# Substitutions in a minibinder against a bacterial 4Fe-4S domain-containing protein

Target, a bacterial 4Fe-4S domain-containing protein: MLVDRVHLNLVNIEWMPTSTKFNAIIDLQPDIGDLLPYLATEIRGCTYFHGTNELNYMERGHIIAIRPKQITVTALQDEAEARQVCEELKRMINGVHDRRDSITPTWRKQARVGPLTVYRELPQTNCGECGEPTCMAFAARVVSREMPASHCGPLLLQEYESNRERLWVILEQAEYDVE

Starting binder: NILEFFKVIKEFFIQEMQMKMINLDSAIQQGGSEELIKARERAVKEMREIYKEFEKIEEELKKLEQ

The predicted pose of the binder on its target:
């Protein structure tokens, strides 16, 4: 087991005094820097450039940054959620380590997509057919990997064929499910 | 509506700002070089200035809904 014990520190968000959310700093005892290229292969939608010593991605509304001796996680509701996320990260990292001989490392990956990139290709009618109140809210769901882009029905019409084709290329290159 | 549009953008900015602040704290706690710490302090300062503009814009947008 590569990662066994960790030190978890929760940090309040001082500049948002009404916020009830926390950020977590997870200190690792081993240096896992050599594992980052293998994590980059296994983590869909991450950003990783070899030599930067940082891999980051978004999962269930959290930004997660994995560094050689530290992991940071944003927007946690409480300590119980922080510990649950921490245990999930430990299992994922240890699992990748155990399987590393069967994983082709990735040295460069730019898979994160911003919500404005998605929004620019949407109809921008705010019709609500997808269940979101606005097209921007829908774009946020797509980039958070909560909803596929095909849930925008109007986007599938011939009128938006060019927008859809451009968006599908972007999303497929970033390893999103479009359908 | 424009206020909901803005709130989505602001939320993503808030998360990126939090990550930069966490990166700064990490560098300080782990004894990062003075050069690294100053670079991250500059990044946090710049994002705090942008955050102030987000707050001003949000207040103006709220007035438009009244």

All structures and substitution effects described here are computational predictions, not measurements.

## M19W

Binder Met19 rests against target Ile63, Ala65 and Thr72. What does tryptophan do here?

Prediction: M19W is expected to enhance affinity, and the variant becomes the reference, the design that subsequent variants build on and are compared with. The binder shifts, and Trp19 meets target Asn56, Met58, Ile63 and Arg112. Its broad ring probably covers these strands more fully.

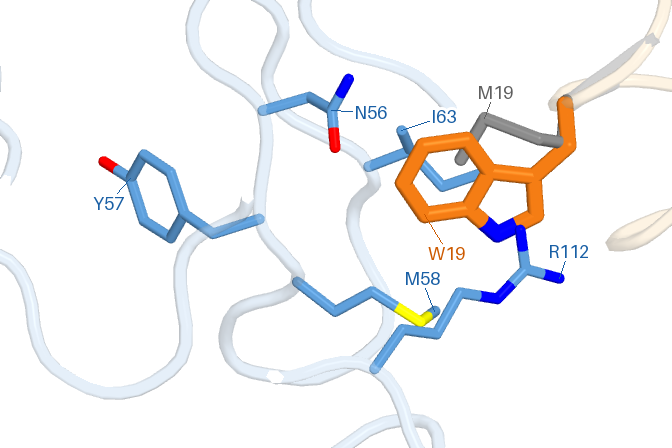
M19W near target Asn56, Met58 and Ile63, with the old binder overlaid on the new pose (old side chain gray, new orange, target blue). Only one of the repeated predictions is pictured each time, with dashes for its possible hydrogen bonds; the text goes by what most predictions agree on, which may be fewer bonds.

## Q18R

Binder Gln18 touches target Trp15 and Thr74 and hydrogen-bonds to target Asn23. What if it becomes arginine?

Prediction: Expected affinity is lower, so the reference stands. The binder cannot be placed reliably; arginine may be too long for this site.

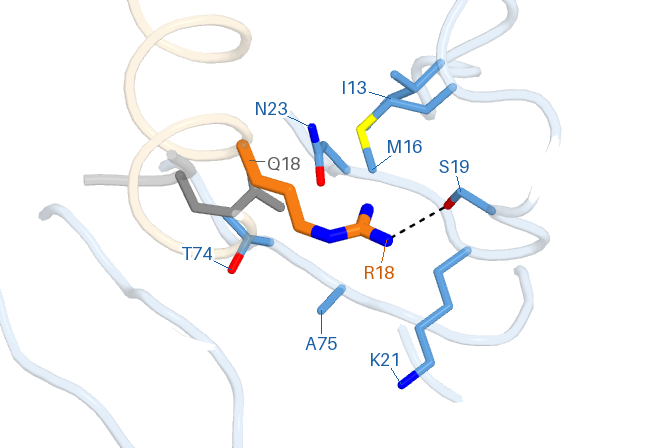
Q18R near target Met16, Asn23 and Thr74.

## M17L+R48K

Binder Met17 and Arg48 both contact target Trp15, and the arginine forms a salt bridge with target Glu14. How do leucine and lysine compare?

Prediction: This variant is expected to be a stronger binder and becomes the reference. Those contacts persist, and binder Gln15 gains a hydrogen bond to target Ser144. Neither substitution can be credited alone.

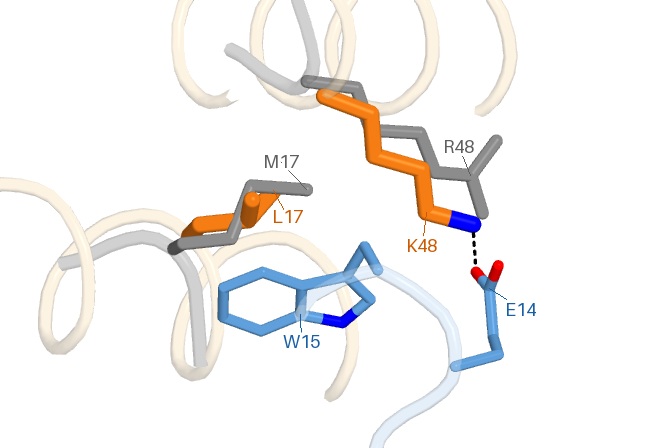
M17L+R48K beside target Glu14 and Trp15.

## F12Y+K48M

Binder Phe12 sits against target Pro115, Met136 and Ala140, while binder Lys48 pairs with target Glu14 and touches Trp15. What happens with tyrosine and methionine?

Prediction: The pair is expected to reduce affinity sharply and is dropped. The binding geometry is uncertain, but a hydroxyl in a nonpolar patch or the lost positive charge could be responsible.

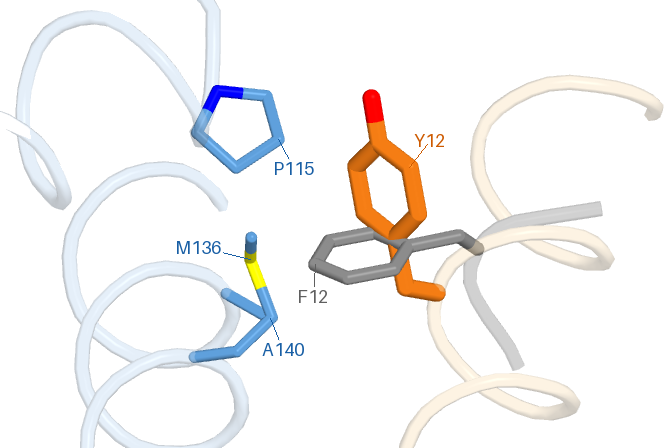
F12Y near target Pro115, Met136 and Ala140.

## I22T+Q30T

Binder Ile22 lies on target Ile63, Ala65 and Thr72, and binder Gln30 hydrogen-bonds to the target backbone at Thr52 and Asn53. What if both become threonine?

Prediction: Modelled affinity is lower, and neither is kept. In a shifted pose, binder Thr22 hydrogen-bonds to target Arg67 and Thr72, while binder Thr30 makes no lasting contact. Reduced hydrophobic packing may outweigh the new bonds.

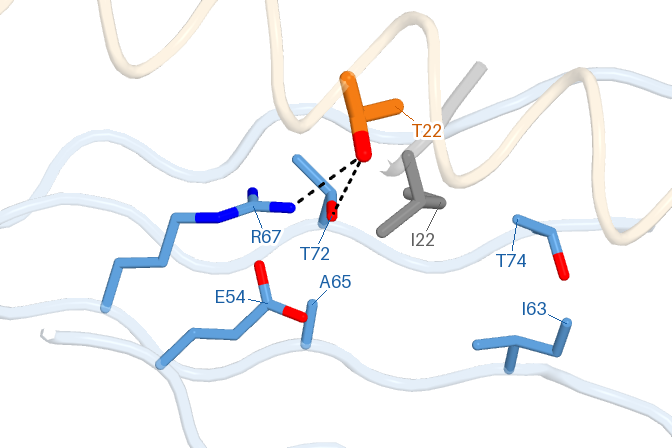
I22T near target Ile63, Arg67 and Thr72.

## F12I

How does isoleucine fare in place of binder Phe12, which contacts target Pro115, Met136 and Ala140?

Prediction: F12I is expected to help and joins the reference. Ile12 still touches target Met136 and Ala140. No added contact explains the gain, though a compact aliphatic group may fit this helical surface better.

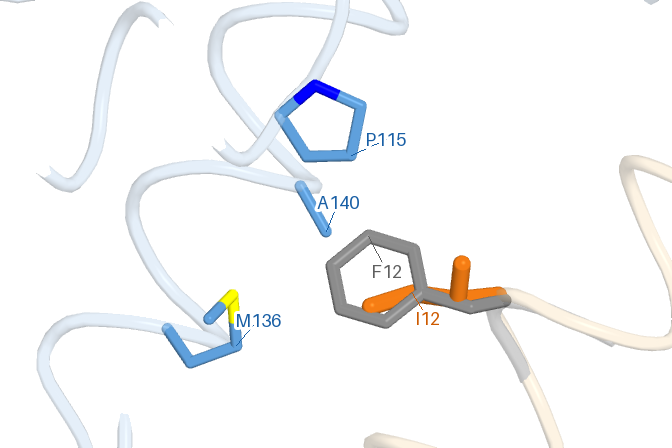
F12I beside target Pro115, Met136 and Ala140.

## Q30A

Binder Gln30 hydrogen-bonds to the backbone of target Thr52 and leans on Asn53. What follows from trimming it to alanine?

Prediction: Expected affinity is about the same, and the reference keeps Gln30. Ala30 has no persistent partner, while binder Gln29 reaches target Arg67. The lost hydrogen bond seems dispensable.

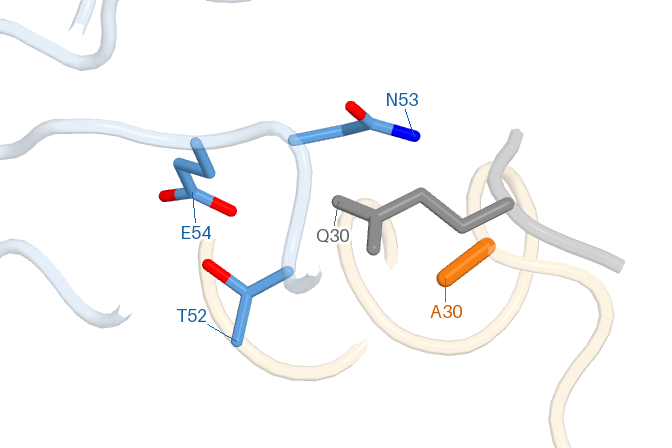
Q30A near target Thr52, Asn53 and Glu54.

## W19F

Binder Trp19 covers target Asn56, Met58, Ile63 and Arg112. What does phenylalanine's smaller ring do?

Prediction: The variant is expected to be a much weaker binder, so Trp19 stays. Phe19 trades target Met58 and Arg112 for Ala65 and Thr74, suggesting that tryptophan's reach matters beyond its being aromatic.

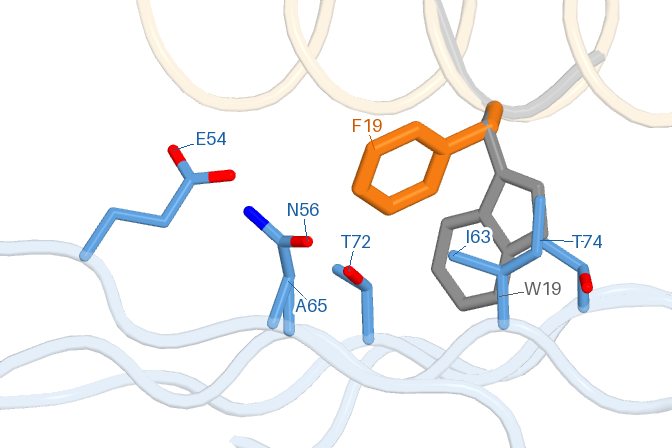
W19F near target Asn56, Ile63 and Ala65, with the old binder overlaid on the new pose.

## S26P

Binder Ser26 hydrogen-bonds to target Glu54 and Arg67. What is the effect of proline?

Prediction: S26P is expected to hurt and is set aside. Both bonds disappear, and proline, lacking a backbone amide hydrogen, may also distort the binder's first helix.

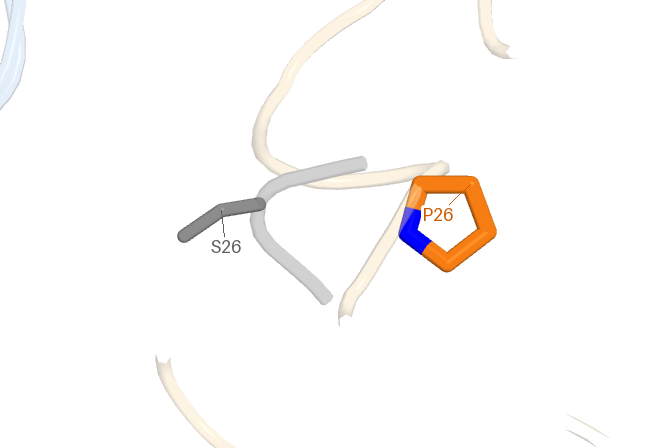
S26P, with the old binder overlaid on the new pose.

## N23R

Binder Asn23 has no regular partner on the target. What changes with arginine?

Prediction: Computed affinity is essentially unchanged, and the reference stands. Arg23 approaches the similarly charged target Arg112, apparently at little cost.

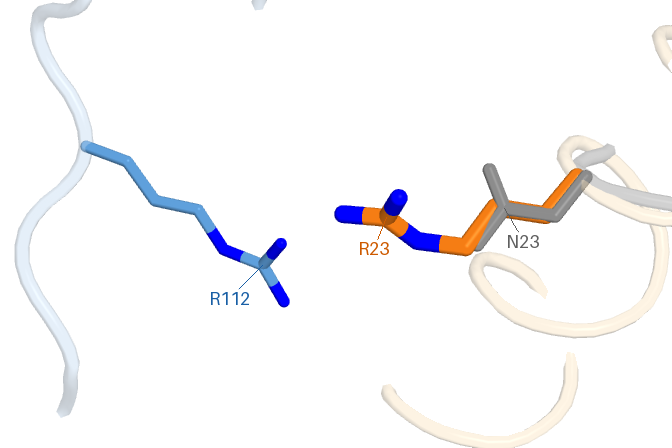
N23R near target Arg112.

## E4D+Q18R

Binder Glu4 grazes target Pro133, and binder Gln18 engages target Trp15, Asn23 and Thr74. How do aspartate and arginine fare together?

Prediction: Expected affinity is far lower, and the pair is discarded. No dependable pose emerges. Arg18 is the likelier cause, given its earlier result alone.

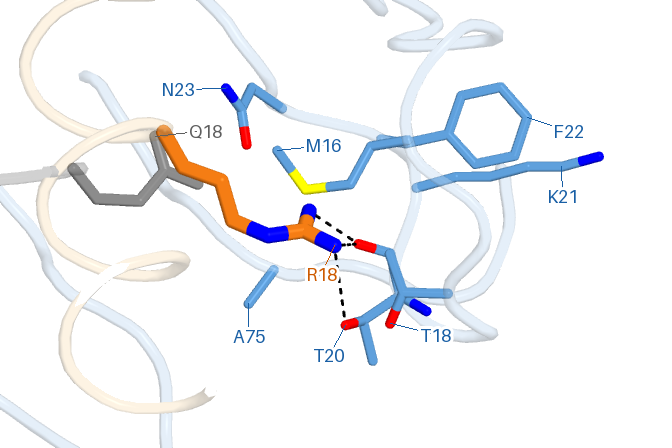
Q18R near target Met16, Lys21 and Asn23.

## E4D+V8A+V44A

Binder Glu4 skims target Pro133, binder Val8 contacts target Met136 and Ala137, and binder Val44 has no stable contact. What if they shorten to aspartate, alanine and alanine?

Prediction: Together they are expected to enhance affinity, and all enter the reference. Asp4 settles against target Pro133, Ala8 keeps valine's partners, and binder Phe5 gains target Met136. Smaller side chains may allow a closer approach, though no substitution is isolated.

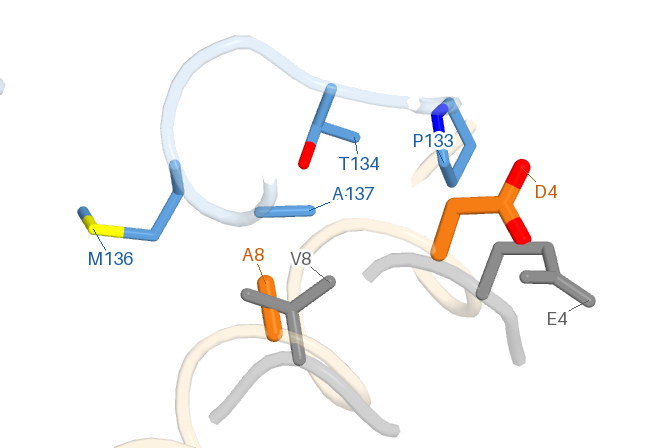
E4D+V8A beside target Pro133, Met136 and Ala137.

## L17M+Q29M

Binder Leu17 touches target Trp15, and binder Gln29 hydrogen-bonds to target Gln70. What does methionine at both positions do?

Prediction: Modelled affinity is higher, making this variant the reference. Met17 stays on target Trp15, while Met29 lies along target Arg67 and Gln70. Packing against the carbon stems of these polar residues may contribute, but the two substitutions' effects cannot be separated.

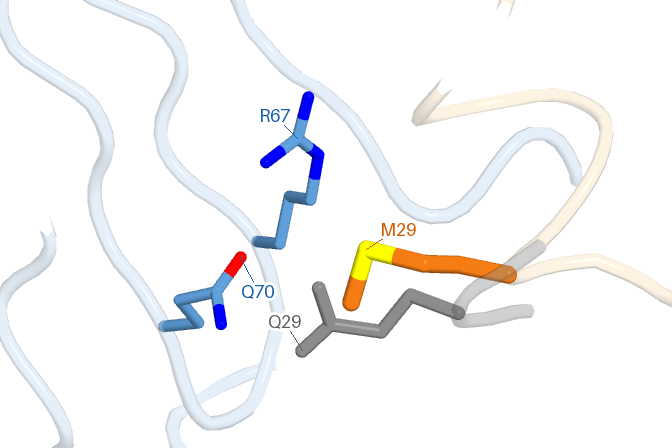
Q29M beside target Arg67 and Gln70.

## N23R+M47F

Binder Asn23 lacks a steady partner, and binder Met47 rests on target Trp15. What comes of arginine and phenylalanine?

Prediction: Little change in affinity is expected, and neither is adopted. Arg23 again nears target Arg112, and Phe47 keeps the contact with target Trp15, which seems to accept either nonpolar neighbor.

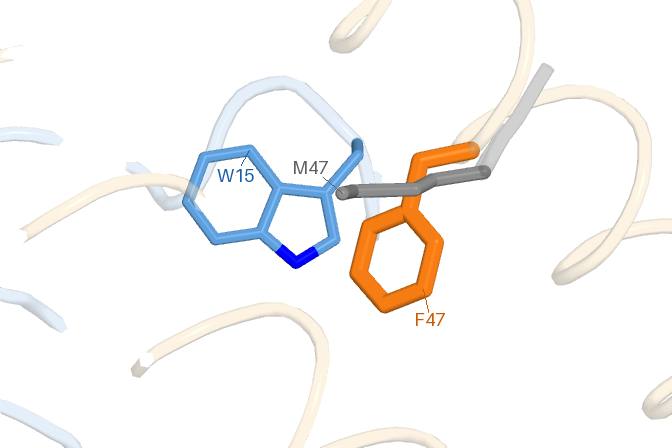
M47F beside target Trp15.

## Q18R in the updated reference

Binder Gln18 still touches target Trp15 and Thr74 and hydrogen-bonds to target Asn23. How does arginine behave in this background?

Prediction: It is expected to reduce affinity greatly, so Gln18 remains. The binder shifts, Arg18 leaves target Trp15 for Met16 and Ala75, and binder Glu11 loses its salt bridge to target Arg141. Accommodating the longer side chain probably unsettles the wider interface.

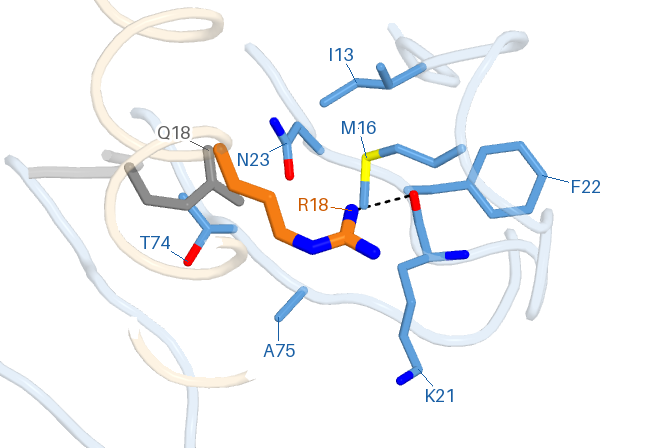
Q18R near target Met16, Asn23, Thr74 and Ala75.

## K48F

Binder Lys48 now lies against target Trp15 and Pro17. What if phenylalanine takes its place?

Prediction: A much weaker binder is expected, and Lys48 is retained. Phe48 touches only target Trp15, which loses contact with binder Ile14 and Gln18. A rigid ring may disturb the packing around this loop.

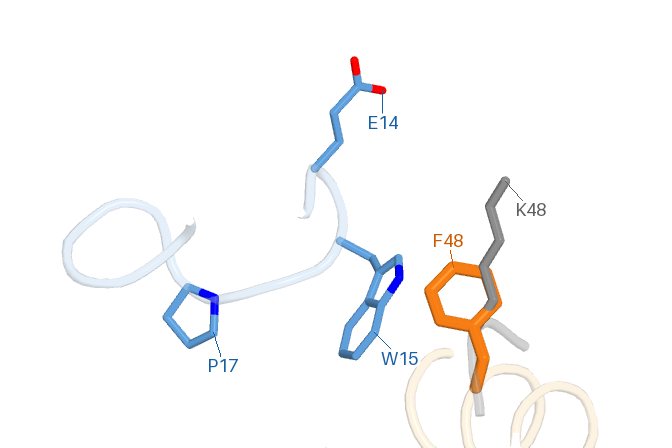
K48F near target Glu14, Trp15 and Pro17.

## E11Q+Q18Y+S26E

Binder Glu11 pairs with target Arg141, binder Gln18 hydrogen-bonds to target Asn23, and binder Ser26 to target Glu54 and Arg67. What do glutamine, tyrosine and glutamate bring?

Prediction: The combination is expected to hurt considerably and is not kept. Gln11 touches target Ala140 but lacks the salt bridge, Tyr18 leaves target Trp15 and bonds to the backbone of Thr20, and Glu26 pairs with target Arg67. Bulk at position 18 may be a problem, but any of these substitutions could contribute.

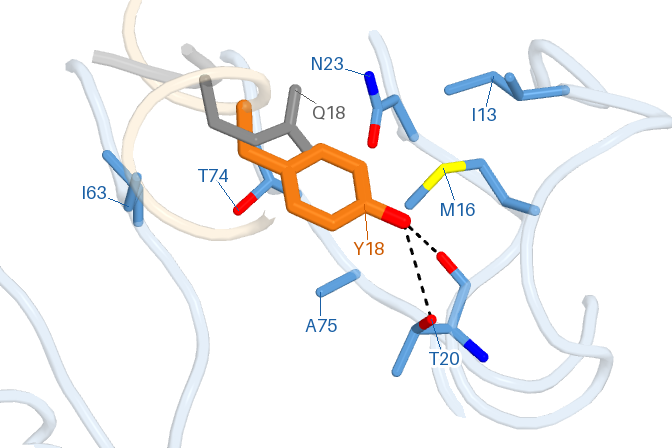
Q18Y near target Met16, Thr20, Asn23 and Thr74.

## F13L+M17F+M29L

Binder Phe13 brushes target Trp15, binder Met17 rests on it, and binder Met29 contacts target Arg67 and Gln70. How do leucine, phenylalanine and leucine compare?

Prediction: Expected affinity is similar, so the reference holds. Leu13 has no consistent contact, Phe17 spans target Trp15 and Met16, and Leu29 keeps methionine's partners. These positions appear to tolerate different nonpolar shapes.

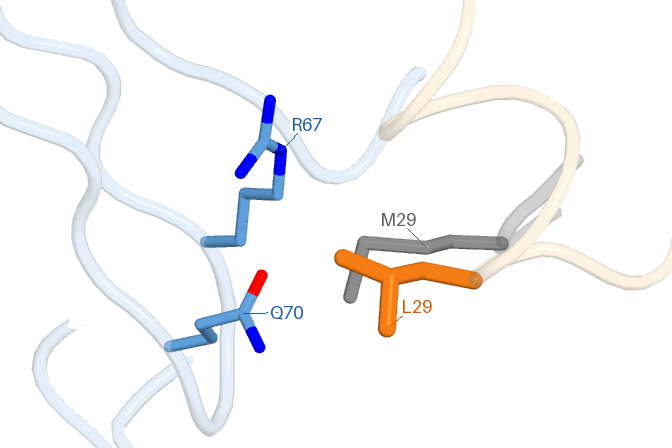
M29L beside target Arg67 and Gln70.

## What the predictions favor

The best design carries E4D+V8A+F12I+M19W+Q29M+V44A+R48K. Its predicted affinity is far higher than the starting binder's, and its interface is modelled with confidence.

Final binder: NILDFFKAIKEIFIQEMQWKMINLDSAIMQGGSEELIKARERAAKEMKEIYKEFEKIEEELKKLEQ

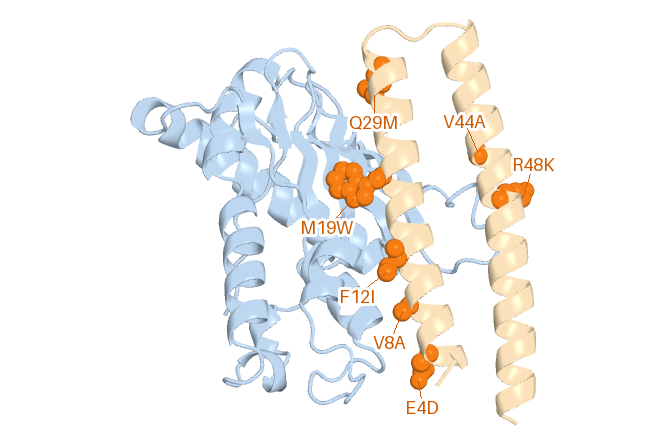
The final complex, with the target pale blue, the binder pale orange and side chains that differ from the start as orange spheres.

The binder's first helix carries most of the interface. Facing the target's strands and nearby loops, the predictions favor a broad tryptophan at binder position 19, hydrogen-bonding glutamine at 18 and serine at 26, and probably nonpolar side chains at 22 and 29. Against the target helix bearing Met136, they favor isoleucine at 12 and, with less direct evidence, short residues at 4 and 8 and a glutamate at 11 to pair with target Arg141. Around target Trp15, they accept several nonpolar residues at binder positions 17 and 47 and favor a flexible, positive side chain at 48.

They argue against arginine, and possibly other bulky residues, at binder position 18, phenylalanine at 19 or 48, and proline at 26.